The starting design is a helical minibinder of 63 residues, set against a SET domain-containing protein from Pseudomonadota.

Target: MPAIASRKSYRVGRSKTGLGLFATMPIKKGTRIIRYFGPILDCRIPEHDEIENKYLFELNGRWTIDGSVRKNLARYINHSCRPNAESDVRPRERKVFIRAIKNIEPGDEINYDYGSDYFKAYLKPIGCKCPSCENKRKKQRAEARAERAKVKARAERKAQKAGAKSLKKSTKKKKLNGHAVAKKSRARA

Starting binder: QREFESEIDRNFYYFLREIVREFIEEEGGTVSLEEIADYLGYPYSEKYRKDIELLQEFAEEFQ

Predicted structure:
């Protein structure tokens, strides 16, 4: 058998909802693991602003990476509330890297916190939080618990499929309602 | 007809198969097993022997 080893520190592997990225060797804290890449979208161009998918990664109020391209394996990195990695957003370079924030052992799943904007766009749209909508839904308090369980299960599957999520680390501003992940459906007007 | 021990296993198989098919299409020609394994991050080692064999199955199917 040829002994040519992959230079990647990760592999595509099985997760509970389909795919994930997993370490194949020890990864030290601070290591740049993989780039989240794809075409750059300009929110000032209407055709770009209309693009909507769960692999959009907002760099700032203008630029977004469309990570739905086939070779962007970083899109398979799943969300965790207790992550071992984070997005390292470089707006001037229009690049995003996923970087270890802990030592990661071989076999560990690589994950990062998708951020509240992604949660609002893809994980929470089951229920609007505005006072008006909350009042309308008071009758459904018991249903809300059941719906949250359904929403979490569904959103978790979507988050797993996404692999990597747009985070707003360097795009900290949550432009236009602070919802970077859904910015295409929210025209930059 | 492939049988799977769980829905998780079935989902992984078909997702991985589709990723390999798409990779081969994008490369526009014959792609070596080594290239597929490198793309997906699988070291050539005994630990991943069955995974490499699965990738070979997909490569033969799509080429």
């Amino acid at each position: 058998m040829p002994a040519i080893a992959s230079r990647k520190s990760y592999r595509v592997g099985r997760s509970k909802t389909g795919l994930g990225l997993f370490a194949t060797m020890p990864i030290k804290k601070g290591t740049r693991i993989i780039r989240y890449f794809g075409p750059i979208l300009d929110c000032r161009i209407p055709e770009h602003d209309e693009i909507e998918n769960k692999y959009l990664f907002e760099l700032n109020g203008r630029w977004t990476i469309d990570g739905s391209v086939r070779k962007n394996l970083a899109r398979y990195i799943n969300h965790s509330c207790r992550p071992n990695a984070e997005s390292d957003v470089r707006p001037r370079e229009r690049k995003v890297f996923i970087r270890a924030i802990k030592n990661i052992e071989p076999g560990d799943e690589i994950n990062y916190d998708y951020g509240s904007d992604y949660f609002k766009a893809y994980l929470k749209p089951i229920g609007c939080k505005c006072p008006s909508c909350e009042n309308k839904r008071k009758k459904q308090r018991a249903e809300a618990r059941a719906e949250r369980a359904k929403v979490k299960a569904r959103a978790e599957r979507k988050a797993q499929k996404a692999g990597a999520k747009s985070l707003k680390k360097s795009t900290k501003k949550k432009k236009l309602n602070g919802h970077a992940v859904a910015k295409k459906s929210r025209a930059r007007a | 007809q492939r049988e799977f021990e769980s829905e998780i296993d079935r989902n992984f198989y078909y997702f991985l198969r589709e990723i390999v098919r798409e990779f081969i299409e994008e490369e526009g020609g014959t792609v070596s097993l080594e290239e597929i394994a490198d793309y997906l991050g699988y070291p050539y080692s005994e630990k991943y022997r069955k995974d490499i064999e699965l990738l070979q199955e997909f490569a033969e199917e799509f080429q």

The binder's first helix lies across the target's Gly13 to Leu19 and reaches Arg70 and Tyr76. The end of its second helix pairs with the backbone of target Val12, and the following loop meets Arg11, Thr24 and the N-terminus. All structures here, and all verdicts on binding, come from computation rather than measurement. Each mutant is compared with its parent, the best design up to that point.

## Mutant 1: F23K

Phe23, in the binder's first helix, has no lasting contact with the target. With lysine there, predicted affinity is about the same, and the parent stays. Lys23 does not engage the target either, which probably explains the tolerance, although neighbouring contacts shift.

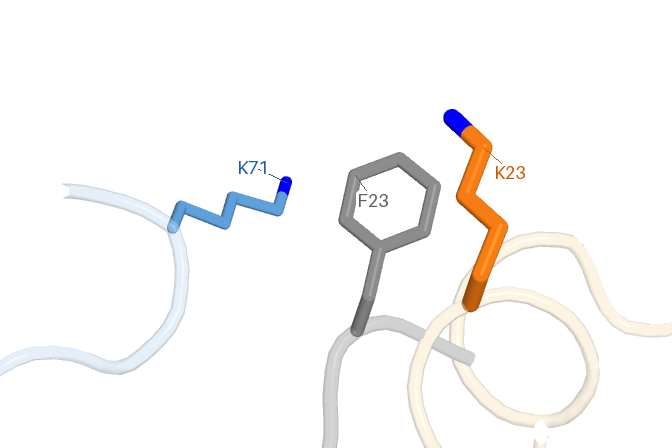
F23K beside target Lys71, with the old side chain in gray, the new one in orange and target residues in blue. These views use one predicted model apiece and draw its polar contacts as dashes; the discussion ignores those that don't recur across predictions.

## Mutant 2: I8N

Binder Ile8 rests against the target's Arg14 and Lys16 early in the first helix. The swap leaves the modelled interaction essentially unchanged and is not kept. Asn8 touches the same residues and hydrogen-bonds to the backbone of Ser15 and Lys16, perhaps only making up for the lost hydrophobic surface.

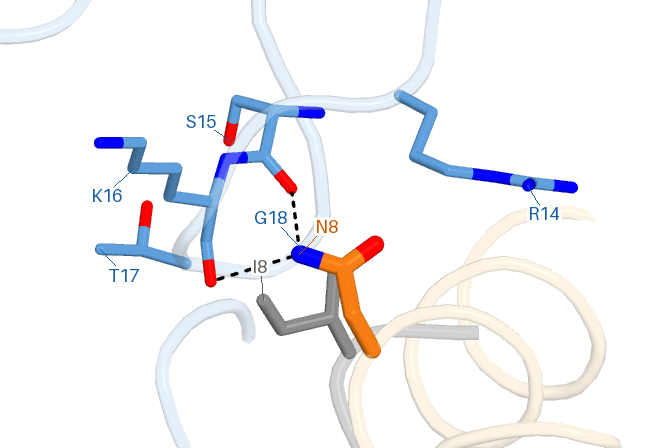
I8N with the target stretch from Arg14 to Gly18.

## Mutant 3: Y44F

Tyr44, in the binder's loop, leans on target Met1 and Pro2. Removing its hydroxyl is expected to enhance affinity, and this mutant becomes the parent. Phe44 has no persistent target contact, while binder Glu22 gains a salt bridge to target Arg70. The loop may settle differently, but the local contacts do not explain the gain.

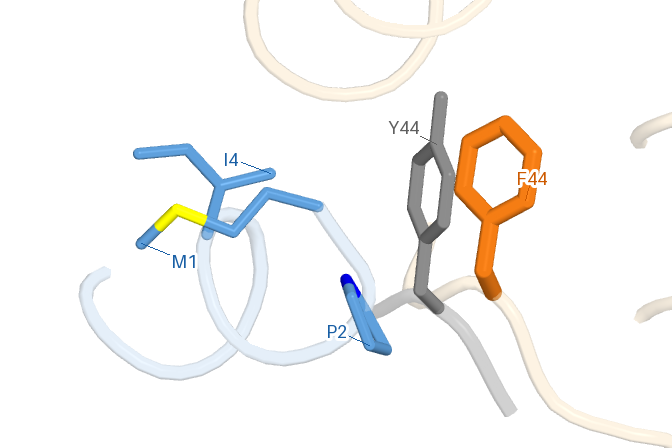
Y44F near target Met1, Pro2 and Ile4.

## Mutant 4: F12A

The ring of Phe12, in the binder's first helix, covers target Gly13, Arg14 and Leu19. With alanine the modelled interaction gets weaker. Ala12 reaches only Arg14, and the binder also loses contacts with target Lys71. A methyl group is probably too small to cover this patch, where glycine leaves room for a flat ring.

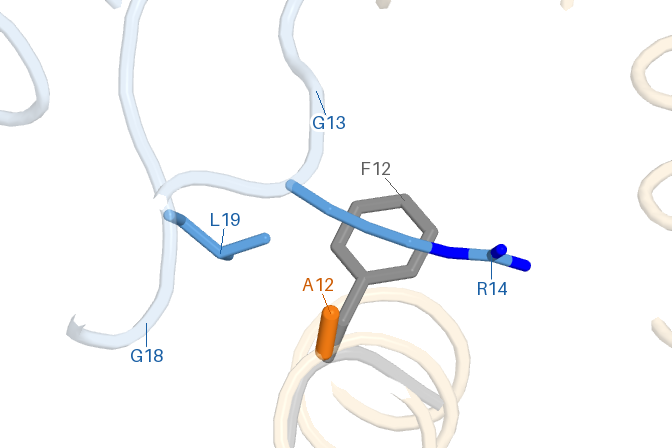
F12A against target Gly13, Arg14, Gly18 and Leu19.

## Mutant 5: F15E

One turn along, binder Phe15 lies on target Gly18 and Leu19. Predicted binding holds roughly level, so the parent is retained. Glu15 gives up Gly18 but still touches Leu19, suggesting that the hydrocarbon stem of glutamate can stand in for a ring here.

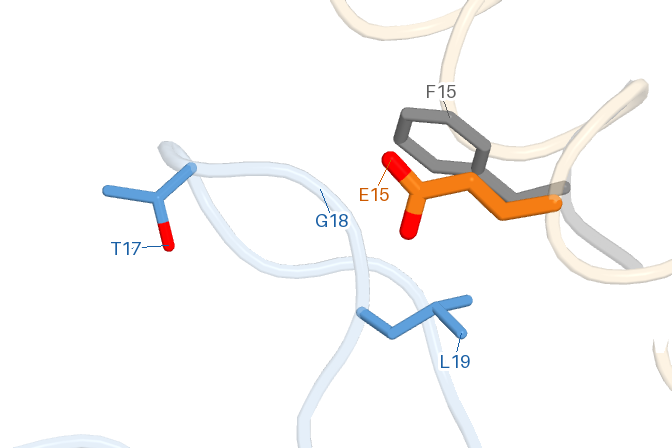
F15E beside target Thr17, Gly18 and Leu19.

## Mutant 6: G41W

Gly41 opens the binder's loop, just grazing target Lys8, Tyr10, Arg11 and Thr24. Tryptophan is expected to reduce affinity sharply. No reliable bound arrangement emerges. The likely cause is lack of room, though the turn may also need a backbone shape that glycine adopts most easily.

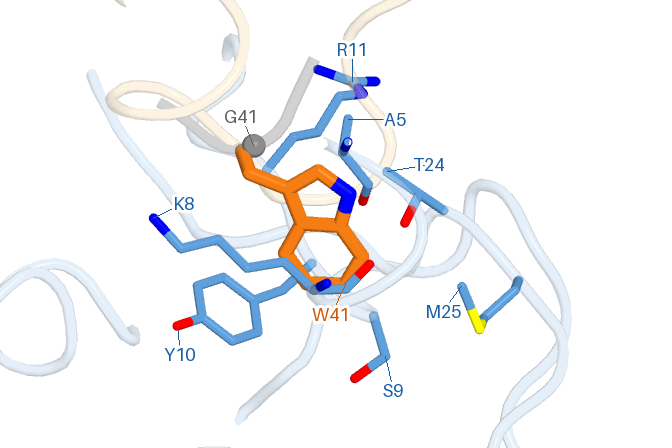
G41W laid onto the parent's pose, among target Lys8, Tyr10, Arg11 and Thr24.

## Mutant 7: E26Y

Glu26, late in the binder's first helix, sits against target Arg70. The modelled interaction gets weaker with tyrosine. Tyr26 still meets Arg70, but target Lys71 loses its salt bridge with binder Glu27 and its contact with binder Tyr39. An acid probably suits this basic loop better than a bulky, neutral ring.

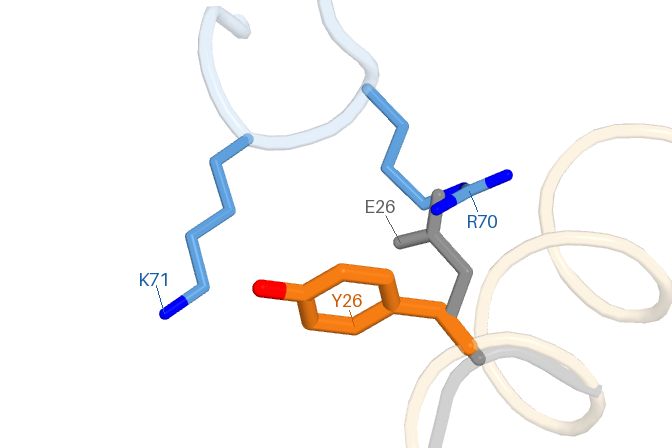
E26Y with target Arg70 and Lys71.

## Mutant 8: E26W

The same glutamate, lying against target Arg70, now becomes tryptophan. This swap is expected to reduce affinity. Trp26 rests on Lys71 instead, and the bridge from binder Glu27 to that lysine again disappears. Both rings thus seem to disturb charge pairing that their own packing cannot replace.

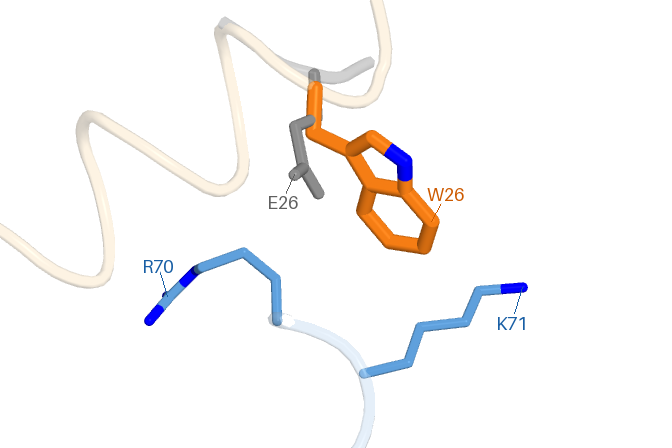
E26W with target Arg70 and Lys71.

## Mutant 9: D9F and Y42F

Asp9, in the binder's first helix, forms a salt bridge with target Arg14. Tyr42, in its loop, lies on target Arg11 and Val12 and hydrogen-bonds to the Val12 backbone. Together the swaps make the modelled interaction far weaker, leaving no dependable pose. Each removes a polar group that engaged the target, but this mutant cannot apportion the loss.

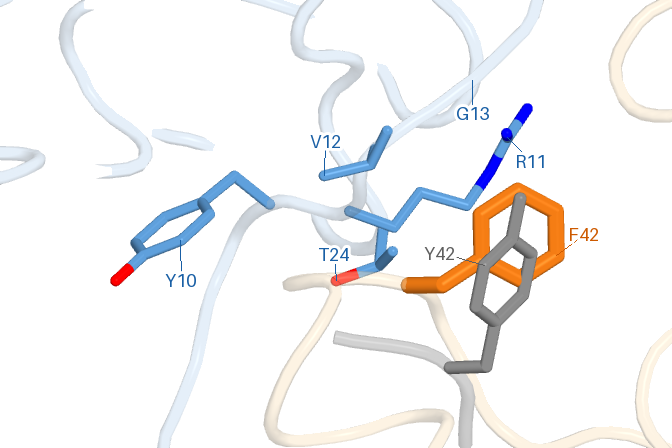
Y42F laid onto the parent's pose, beside target Tyr10 to Gly13 and Thr24.

## Mutant 10: E22F

Glu22, in the binder's first helix, lies along target Arg70 and pairs with its charge. Predicted affinity falls with phenylalanine. The ring keeps contact with Arg70 but cannot form a salt bridge, and binder Phe15 and Ile19 shift their contacts. The missing negative charge is the likeliest cause.

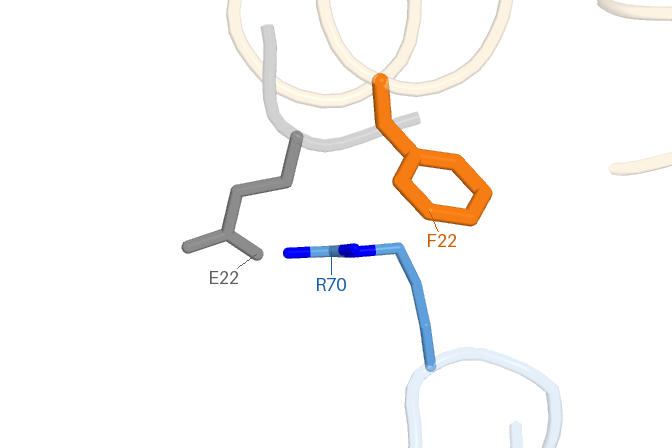
E22F against target Arg70.

## Mutant 11: Y42F

This swap, now made alone, takes the hydroxyl from binder Tyr42, which packs against target Arg11 and Val12 and bonds to the latter's backbone. The modelled interaction gets weaker. Phe42 preserves the packing but loses the hydrogen bond, so that bond appears to matter. The drop is smaller than in mutant 9, implying that D9F added to the damage there.

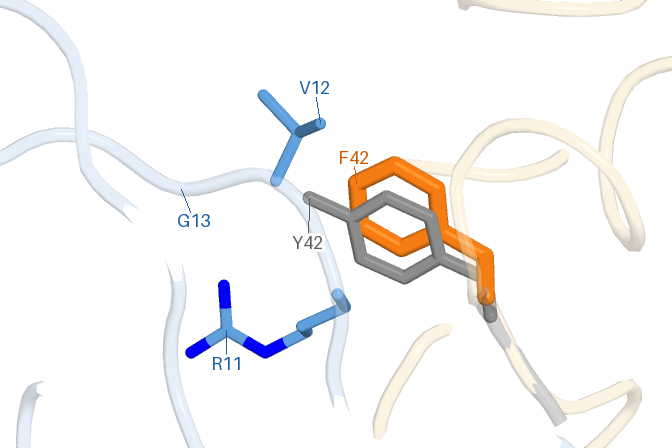
Y42F with target Arg11, Val12 and Gly13.

## Mutant 12: L16M and G41E

Leu16, in the binder's first helix, only brushes target Val12, while binder Gly41 lies lightly against Lys8, Tyr10, Arg11 and Thr24. The pair is expected to reduce affinity greatly, and no trustworthy pose is found. Given mutant 6, suspicion falls on the loss of glycine, even with basic residues nearby to welcome an acid. Neither swap is tested alone, however.

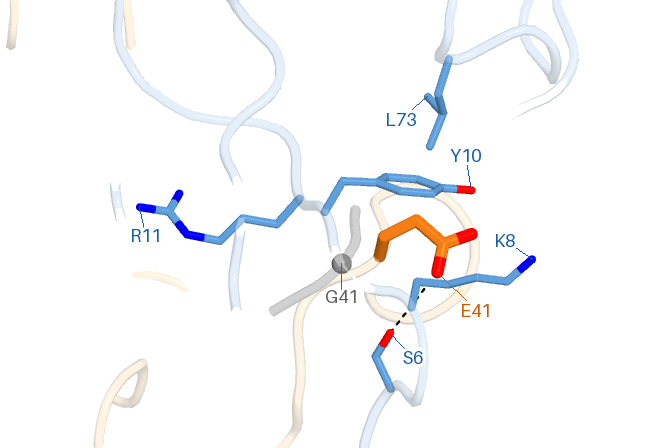
G41E among target Ser6, Lys8, Tyr10, Arg11 and Leu73.

## Mutant 13: P43N and K47D

In the binder's loop, Pro43 touches target Thr24, and Lys47 has no regular partner on the target. The modelled interaction is about as strong as before, and neither swap is carried forward. Asn43 meets Ala5 instead, and Asp47 stays free. Binder Tyr48 gains a hydrogen bond to Arg11 and Asp51 a salt bridge to Arg14, a reminder that added contacts need not bring a net benefit.

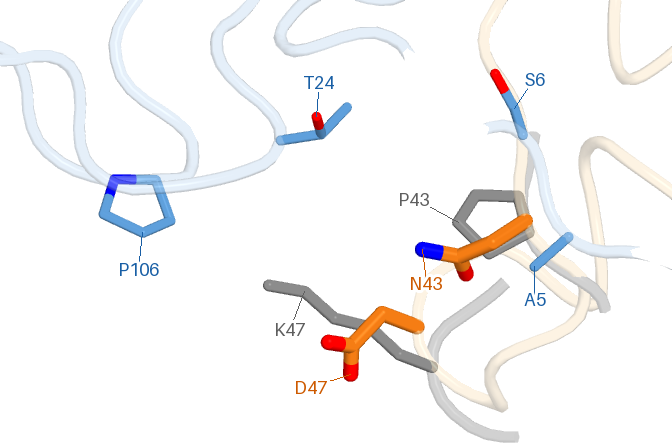
P43N and K47D with target Ala5, Ser6, Thr24 and Pro106.

## Mutant 14: I8Q and L40M

Binder Ile8 touches target Arg14. Leu40, closing the binder's second helix, nestles against target Val12 and shares a backbone hydrogen bond with it. Predicted affinity drops steeply. Gln8 scarcely reaches Arg14, while Met40 retains the leucine's contacts, so the contacts hardly account for so large a loss. Since position 8 accepted asparagine, a poorer fit of methionine is plausible but unproven.

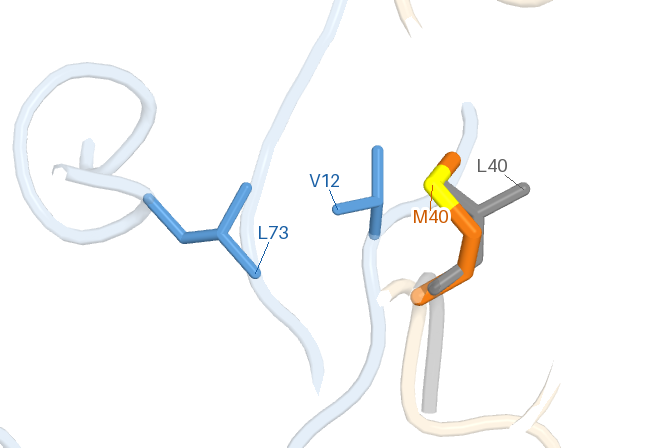
L40M beside target Val12 and Leu73.

## Mutant 15: L16F

Binder Leu16 makes only glancing contact with target Val12. With phenylalanine the modelled interaction gets stronger, and the swap joins Y44F in a new parent. Phe16 packs properly against Val12, the larger ring apparently filling hydrophobic space that leucine left open.

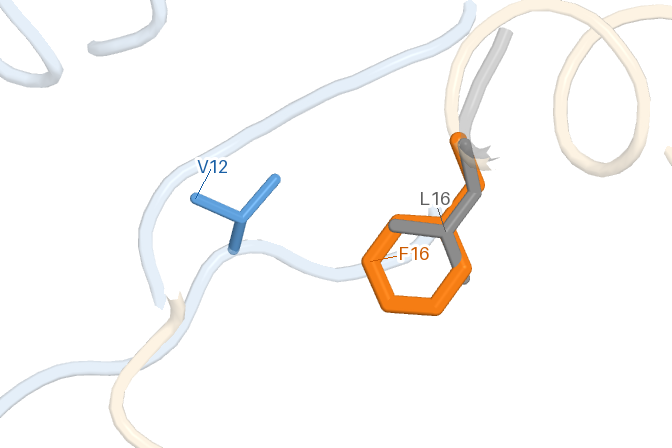
L16F next to target Val12.

## Mutant 16: F15E and F44S

Binder Phe15 rests on target Gly18 and Leu19, and Phe44 in the loop has no stable hold on the target. This combination is expected to enhance affinity and becomes the parent. Glu15 stays on Leu19, which binder Phe16 now reaches too. Ser44 hydrogen-bonds to the backbone of target Pro2 and touches Ala5. Binder Glu22 moves its salt bridge to Arg75, while Glu25 takes up Arg70. F15E alone was neutral in an earlier parent, which hints at a role for serine, but the gain can be assigned only to the pair.

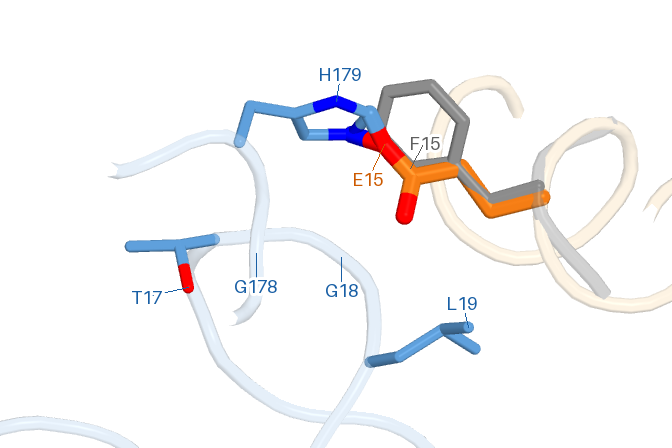
F15E with the old binder laid onto the new pose, near target Thr17, Gly18 and Leu19.

## Mutant 17: I19Q and D38N

Ile19, in the binder's first helix, contacts target Tyr76. Asp38, in the second, hydrogen-bonds to target Ser6 and Lys8, partly through backbone atoms. The modelled interaction gets weaker, so both swaps are dropped. The binder sits differently, with Gln19 skimming Val12 and Leu73 and Asn38 skimming Arg7. Lost hydrophobic packing, lost polar anchoring or both could be responsible.

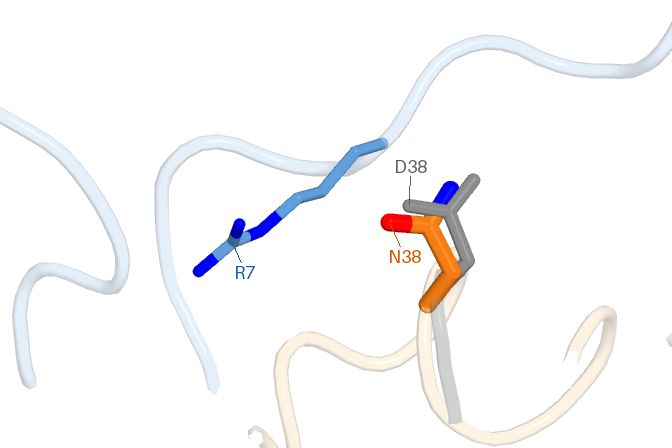
D38N near target Arg7, with the old binder laid onto the new pose.

## Mutant 18: F12Y

This swap adds a hydroxyl to binder Phe12, the ring over target Gly13, Arg14 and Leu19. It is expected to reduce affinity, and the parent stands. Tyr12 touches the same residues, but binder Phe16 loses Leu19, Glu25 its bridge to Arg70, and Asp38 its backbone bond to Ser6. Accommodating the hydroxyl may nudge the whole binder.

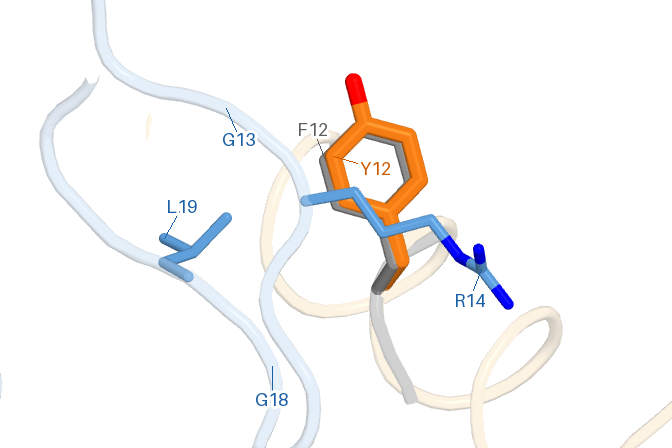
F12Y against target Gly13, Arg14, Gly18 and Leu19.

## What the target wants

The best design is mutant 16, which differs from the start by F15E, L16F and Y44S. Its predicted binding is far stronger than the starting design's, and its interface is modelled with confidence.

Final binder: QREFESEIDRNFYYEFREIVREFIEEEGGTVSLEEIADYLGYPSSEKYRKDIELLQEFAEEFQ

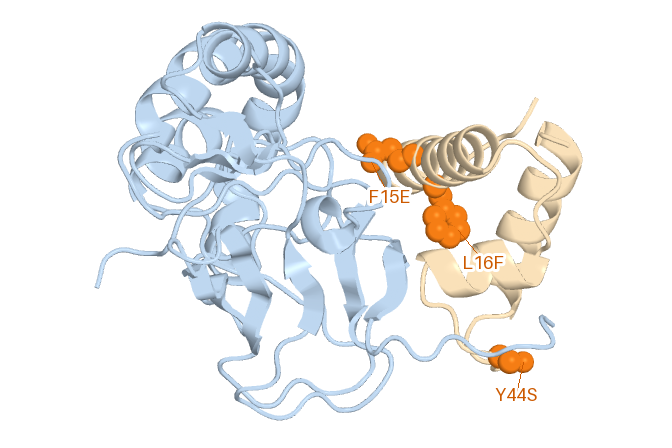
The final complex, with the target in pale blue, the binder in pale orange and the side chains changed from the start as orange spheres.

The predictions favor a hydrophobic centre over the target's Val12, Gly13 and Leu19, supplied by phenylalanines at binder positions 12 and 16. Leu40 pairs with the Val12 backbone, and Tyr42 needs its hydroxyl to bond there too. Around this centre they favor acids facing the target's arginines: binder Asp9 at Arg14, and Glu22, Glu25 and Glu26 around Arg70 and Arg75. Binder positions 15 and 23 tolerate charged side chains, and a small polar residue at 44 can engage the target's N-terminus.

The modelled results argue against replacing Gly41, shrinking or hydroxylating Phe12, and putting aromatic rings at 22 or 26. Ile19, Asp38 and Leu40 are also best kept, though the evidence for them comes only from paired swaps.